Nanobody variants against the ribonuclease P protein component of a Saprospiraceae bacterium

Target: MADVSHRHKFPATLRLKSKKQIASLFTNKVSVFNHPLLLKYNIEPIDGLPQVAFSVSKKLFKSAVIRNHIKRKMLESYRLEWRDHLIDIGPQKLVVMWIYIGKTDLDYCEIRSGMVKAMKELNRRVLDFEPKKL

Starting nanobody (both chains are numbered sequentially): QVQLVESGGGLVQPGGSLRLSCAASGFTIRTYVMGWYRQAPGKQRELVARFLSPRLTKYADSVKGRFTISGDNAKNTVYLQMNSLKPEDTAVYYCNAREPGLRDDPNPEQYWGQGTQVTVSS

Co-folded model of the target and the binder:
């Protein structure tokens, strides 16, 4: 029980705040889609635990209350699931952004399920990837 | 600096078992996609199994249910347990480590061992 609580701590150092690194997420052409989420990711050449950002469109959701509610559900889903499901790439830092692309404010369980599926799809791509040179 | 050293190959009768080991140095196996490939005479090298973590593994259809890939992070070693061996499994087996391939680079950095011969014959 205490061990589970510690592994789910979410200190501010896990939040991606660097404007440069956030911009780099959009230079990587590869992303993972699993409704209601789009996962953008990139690799930084420095060691560190993964860092995460969340985005909900002001264009799609005019109410700040609704946007914050969706962000809170995404954050809680990520806090509980990332250690078990997000790929560990070793000495390089993974930076990720979760973009909510659903048209409505979906239930927490749907958001959490979509997030886990997207992480699993990223893992599958890593396992299935075949380099051109063997 | 980076080195992969295979061991455990040999001659075995059909239906027998062998366990291959791949000891890694110069990097941590936890951070790479580890794998086994094999090459029979006159054939192209083919994937046998990949290991990212105990729950994230992939096998060629021809070996599913018979072969098991596993890793030991403390020993920095990857294993291939080969059961119910068939003459068709005869090949040189190679250990491979590659970067996860998360970028759009078609040729991530990778490393190969020297190979170990497995011969299944009566």
């Amino acid at each position: 029980m205490a061990d589970v609580s510690h592994r789910h701590k979410f200190p501010a150092t896990l939040r991606l705040k660097s404007k440069k690194q956030i911009a780099s997420l959009f230079t990587n052409k590869v992303s993972v889609f699993n409704h209601p989420l789009l996962l953008k990711y990139n690799i930084e050449p420095i060691d560190g635990l993964p860092q995460v950002a969340f985005s909900v469109s002001k264009k799609l959701f005019k109410s700040a209350v609704i946007r914050n509610h969706i962000k809170r559900k995404m954050l809680e889903s990520y806090r509980l699931e990332w250690r078990d499901h997000l790929i560990d790439i070793g000495p390089q830092k993974l930076v990720v952004m979760w973009i909510y692309i659903g048209k409505t404010d979906l239930d927490y369980c749907e958001i959490r399920s979509g997030m886990v599926k997207a992480m699993k799809e990223l893992n599958r791509r890593v396992l299935d990837f075949e380099p051109k040179k063997l | 600096q980076v080195q992969l050293v295979e061991s455990g190959g040999g001659l075995v009768q059909p239906g027998g078992s062998l366990r291959l080991s791949c000891a890694a140095s110069g990097f941590t196996i936890r951070t790479y996609v580890m794998g086994w490939y094999r090459q029979a005479p006159g054939k192209q090298r083919e994937l046998v199994a990949r290991f990212l973590s105990p729950r994230l593994t992939k096998y060629a259809d021809s070996v599913k249910g018979r072969f098991t890939i596993s890793g030991d992070n403390a020993k920095n070693t990857v294993y291939l347990q080969m059961n119910s061996l068939k003459p068709e499994d005869t090949a040189v087996y190679y250990c491979n480590a590659r970067e996860p391939g998360l970028r759009d680079d078609p040729n991530p950095e990778q490393y190969w061992g020297q190979g170990t011969q497995v011969t299944v014959s009566s």

All structures and binding outcomes here are computed predictions, and none has been measured.

1. Q: The binder's R30 in CDR1 forms a salt bridge with target D88, while its D104 in CDR3 grazes target N28, K29 and V30. What do R30K and D104Y do together? A: The variant scores far below the parent sequence and has no reliable docked structure. Lysine may lack arginine's reach, or tyrosine may crowd the neighboring target loop, but the two effects cannot be separated.

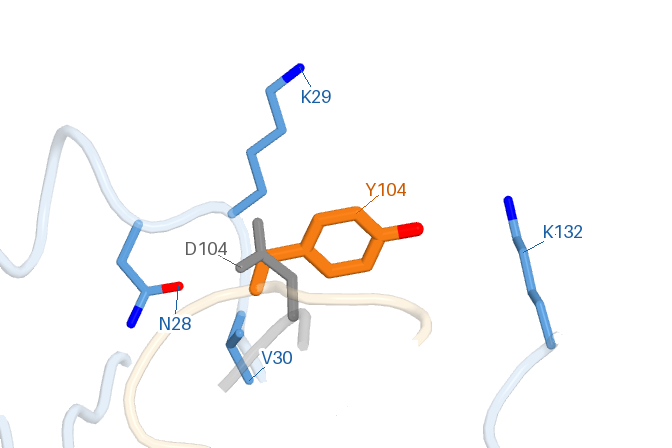
D104Y near target N28, K29, V30 and K132, with the old side chain gray, the new one orange and target residues blue. In every panel, a dashed line is a polar contact in that particular model; the description keeps to bonds found in a majority of the models.

2. Q: Binder L56 in CDR2 rests against target helix residues N123 and L127. How does L56P fare? A: It is predicted to weaken binding greatly, and its placement becomes uncertain. Proline probably cannot cover L127 as leucine does, and it may also distort CDR2.

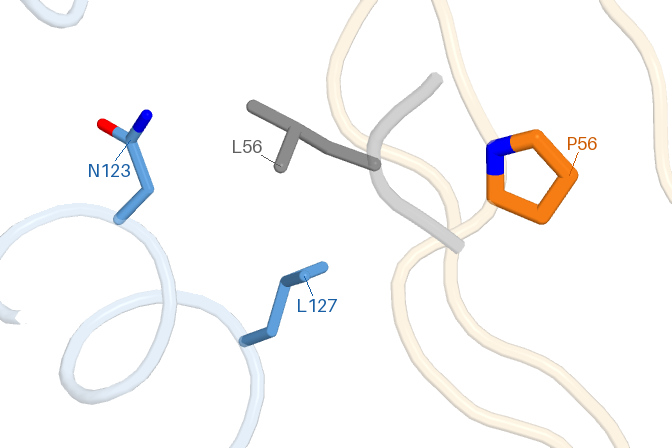
L56P laid onto the parent's pose, beside target N123 and L127.

3. Q: Binder R50 in CDR2 forms a salt bridge with target E130, hydrogen bonds to the backbone of L127 and F129, and lies against L127. What follows from R50Q? A: The predicted effect is strongly negative, with no dependable binding geometry. Glutamine is shorter and neutral, so it gives up the salt bridge and is unlikely to reach both backbone groups.

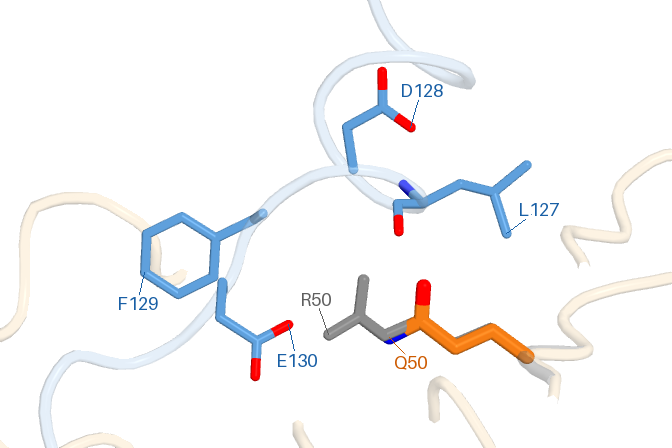
R50Q laid onto the parent's pose, beside target L127, D128, F129 and E130.

4. Q: Binder L56 touches target N123 and L127, and L102 in CDR3 sits among target Y41, I43, I89, L122 and V126. What happens with L56V and L102F? A: The pair is expected to hurt badly, and no convincing complex emerges. Both positions stay hydrophobic, which suggests that shape matters: valine may be too short, phenylalanine too bulky, or both.

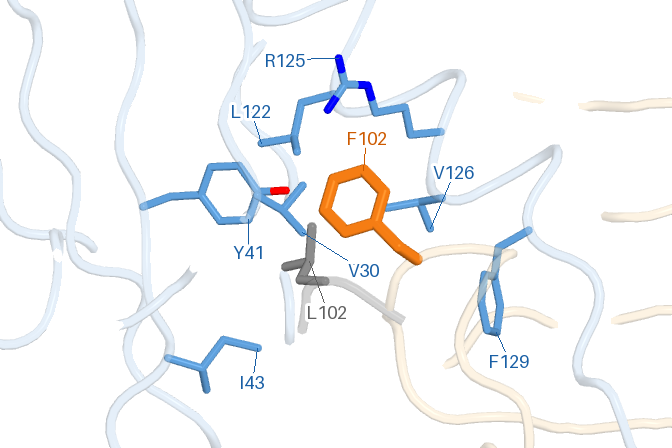
L102F laid onto the parent's pose, among target Y41, I43, L122 and V126.

5. Q: Binder G101 in CDR3 makes only glancing contact with target F129. What does G101P do? A: This variant scores above the parent sequence and takes its place. P101 packs against target V126 and F129, while binder P100 and L102 lose contact with V126 and binder P106 loses a backbone hydrogen bond to target K132. The ring probably supplies nonpolar surface that glycine lacks and stiffens the loop.

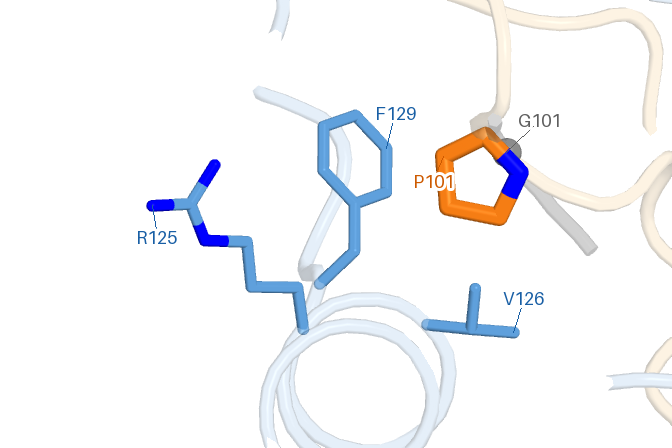
G101P beside target R125, V126 and F129.

6. Q: With binder L56 still lying on target N123 and L127, what is the effect of L56R? A: The edit is predicted to weaken binding. R56 hydrogen bonds to N123 but no longer packs on L127. Two CDR3 contacts return, yet binder R30, L52 and R98 lose their respective contacts with target D88, I87 and F129. A polar bond seems a poor trade for leucine's hydrophobic fit.

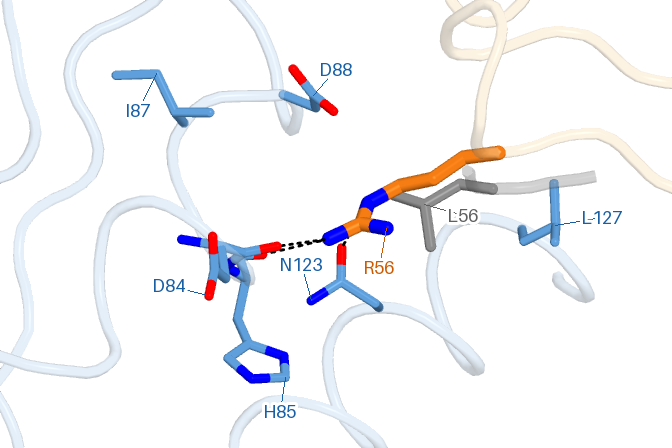
L56R near target I87, N123 and L127.

7. Q: Binder R103 in CDR3 lies along target strand residue I43 and hydrogen bonds to its backbone. How does R103Y compare? A: It scores far below the parent sequence, with no trustworthy docking. A rigid aromatic ring probably cannot reproduce the way a flexible arginine both packs and bonds at this strand.

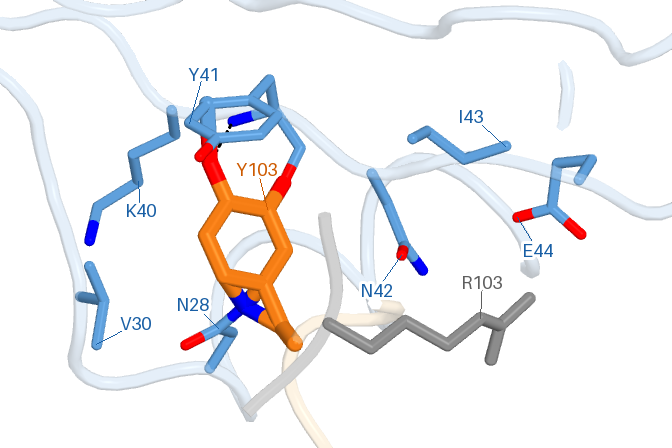
R103Y near target Y41, N42, I43 and E44.

8. Q: In CDR3, binder R98 hydrogen bonds to the backbone of target F129 and packs on F129 and P131. Binder L102 contacts target Y41, I43, I89 and L122, and its backbone bonds to N28. What comes of R98Q with L102Q? A: The predicted effect is strongly negative, and the binder's position is unresolved. Placing a polar amide in a hydrophobic pocket at 102 is a plausible cause, though this variant alone cannot clear R98Q.

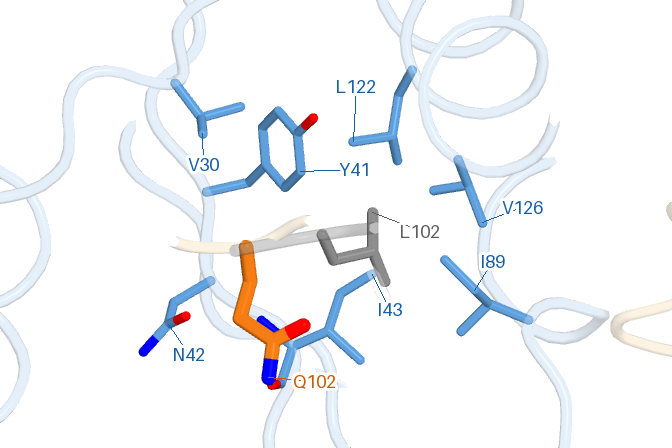
L102Q among target Y41, I43, I89, L122 and V126.

9. Q: Binder T57 in CDR2 just brushes target L127, and P100 in CDR3 rests on target I89. What do T57E and P100R bring? A: Together they are expected to hurt severely, leaving no credible docked model. Each puts a charge near a nonpolar target residue, and removing proline may loosen CDR3. Either edit could be responsible.

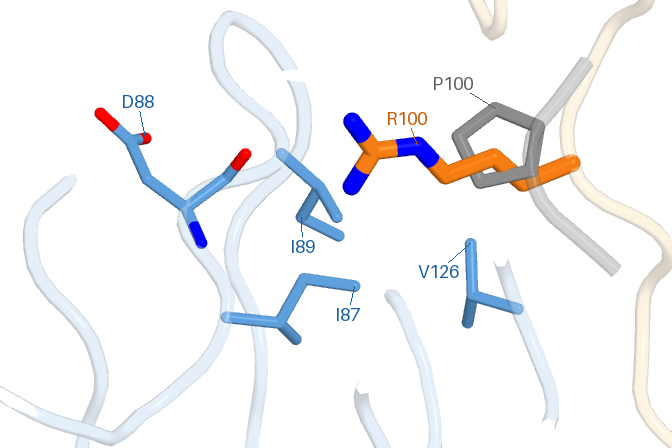
P100R laid onto the parent's pose, near target I87, D88, I89 and V126.

10. Q: Binder T31 in CDR1 packs against target loop residues G90 and P91. What does T31S change? A: The edit is expected to help and joins G101P in the parent sequence. S31 hydrogen bonds to the backbone of G90 through both its backbone and its side chain, and binder T28 gains contact with target P91. Dropping the methyl group may let the two loops settle closer together.

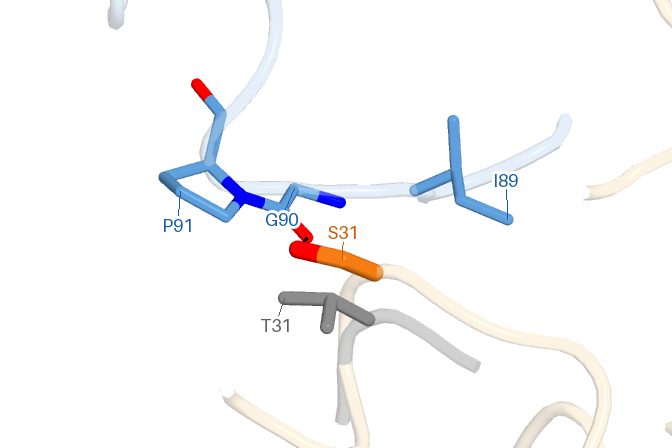
T31S beside target I89, G90 and P91.

11. Q: Binder R103 still packs on target I43 and bonds to its backbone. What does R103Y do now that S31 is present? A: Once more it is predicted to weaken binding greatly, with no reliable placement. The same outcome in two backgrounds supports the idea that this site suits arginine much better than tyrosine.

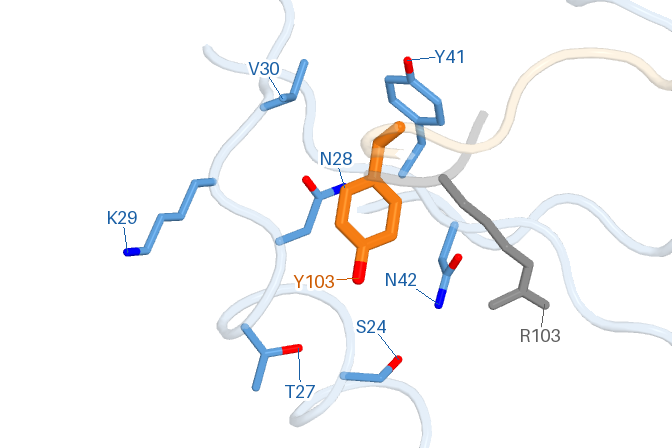
R103Y near target N28, K29, V30, Y41 and N42.

12. Q: Binder L102 nestles among target Y41, I43, I89 and L122, with a backbone bond to N28. How does L102M fare? A: The variant scores far below the parent sequence. M102 keeps only the I43 contact. Binder S31 and P106 gain contacts, but binder L56, R103 and D104 lose packing on target L127, packing on I43 and a bond to N28, respectively. Hydrophobicity alone seems insufficient, and unbranched methionine may fill the pocket poorly.

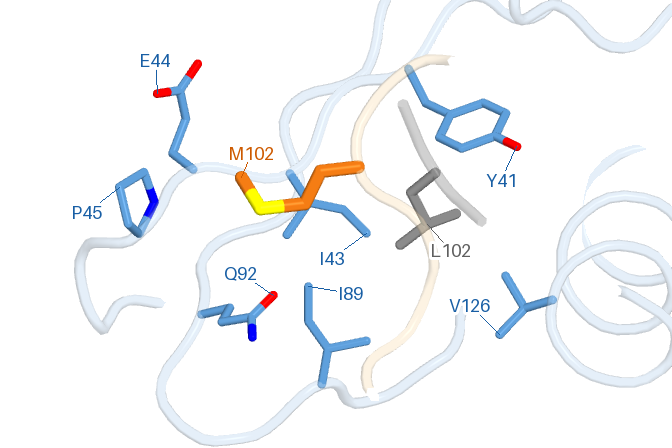
L102M near target Y41, I43, I89 and V126.

13. Q: Binder R30 pairs with target D88 and leans on G90. What is the effect of R30N? A: The predicted effect is about neutral, and the parent sequence keeps R30. N30 makes a backbone hydrogen bond with G90, and binder R55 picks up target H85 and L86. Binder T28 leaves target P91, and binder L102 leaves target L122. The D88 salt bridge appears dispensable, perhaps because the new contacts offset it.

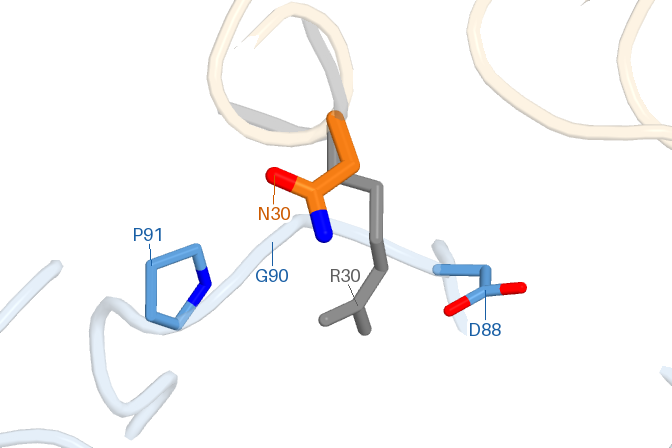
R30N beside target D88, G90 and P91.

14. Q: Binder Q110 in CDR3 only skims P131 and K133 in the target's tail. What does Q110M do? A: It scores about level with the parent sequence and is not kept. M110 packs on P131, but this contact seems too minor to matter.

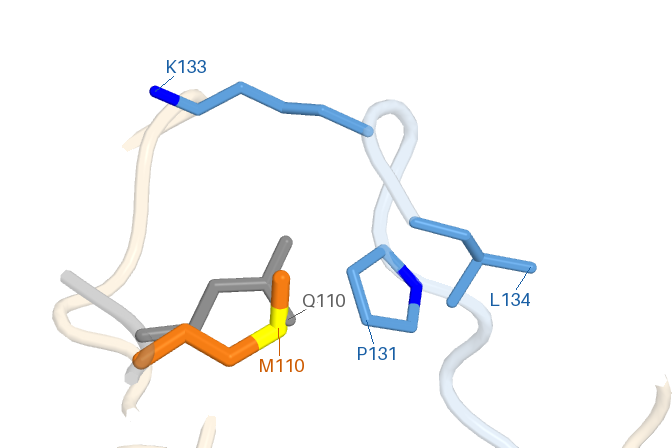
Q110M beside target P131, K133 and L134.

15. Q: Binder R98 packs on target F129 and P131 and bonds to the F129 backbone. Binder L102 touches target Y41, I43, I89 and L122 and bonds to N28. What happens with R98Q and L102I? A: The pair is predicted to strengthen binding, and both edits enter the parent sequence. Q98 keeps the packing without the hydrogen bond. I102 trades L122 for N42 and retains the other contacts, while binder R30, Y37 and R55 gain packing on target P91, P131 and D84, respectively. Neither edit can be credited alone. Since Q98 is tolerated here, L102Q becomes the likelier culprit in variant 8.

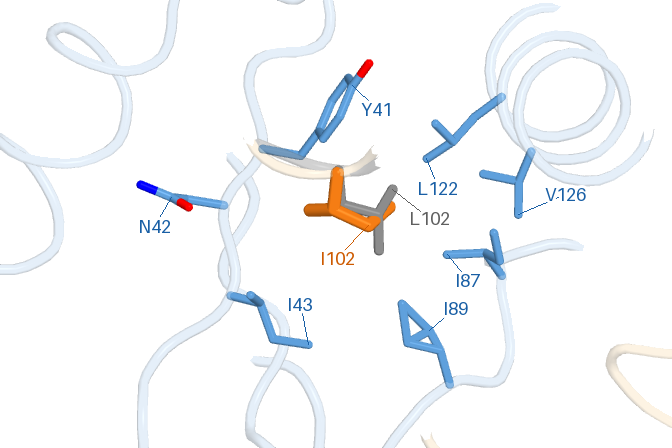
L102I among target Y41, N42, I43, I89 and L122.

16. Q: Binder P101 sits against target V126 and F129. What follows from P101L? A: It is expected to hurt greatly. L101 contacts target I43 instead, binder R50 loses its salt bridge to target E130, and binder T28 and R55 lose packing on target P91 and D84. This suggests that proline's compact ring and constrained backbone matter more than added hydrophobic bulk.

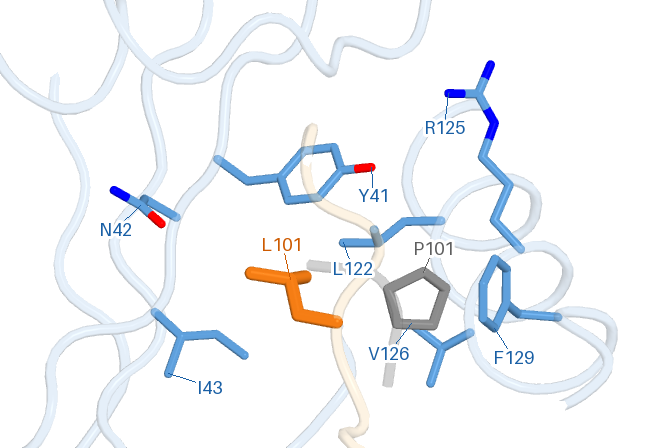
P101L near target I43, V126 and F129.

The best design carries T31S, R98Q, G101P and L102I. It scores far above the starting nanobody, and its interface is modelled with confidence.

Final sequence: QVQLVESGGGLVQPGGSLRLSCAASGFTIRSYVMGWYRQAPGKQRELVARFLSPRLTKYADSVKGRFTISGDNAKNTVYLQMNSLKPEDTAVYYCNAQEPPIRDDPNPEQYWGQGTQVTVSS

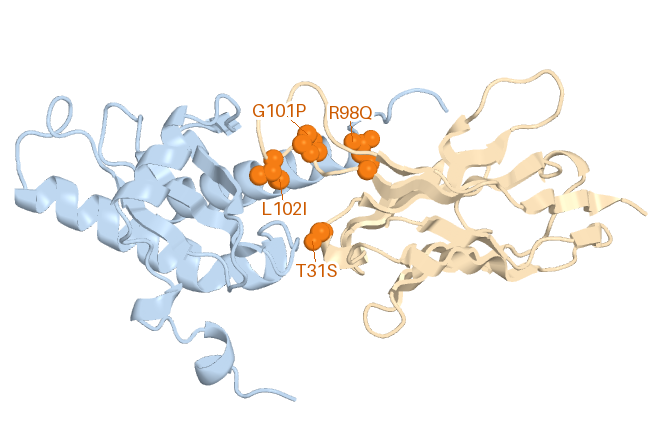
The final complex, with the target pale blue, the binder pale orange and side chains that differ from the start as orange spheres.

For this target, the predictions favor a closely fitted hydrophobic CDR3. Binder position 101 suits proline against target V126 and F129, rather than glycine or leucine. Position 102 suits a branched aliphatic residue, leucine or isoleucine, against target Y41, I43 and I89. Methionine is disfavored there, and phenylalanine and glutamine are suspect, though tried only in pairs. Keep binder R103 on target I43 and avoid tyrosine in its place. Binder P100 on target I89 is also safest left alone.

In CDR2, the predictions favor R50 for target E130 and the adjacent backbone, and L56 for target L127. Avoid glutamine at 50 and proline or arginine at 56. In CDR1, the smaller serine is preferred to threonine at 31, near the target's G90 loop, although in the final model it is binder R30 that bonds to G90. Binder positions 30 and 110 allow some variation, and 98 accepts glutamine alongside I102. Throughout, side-chain shape appears to matter as much as hydrophobicity, and one extra contact does not ensure better predicted binding.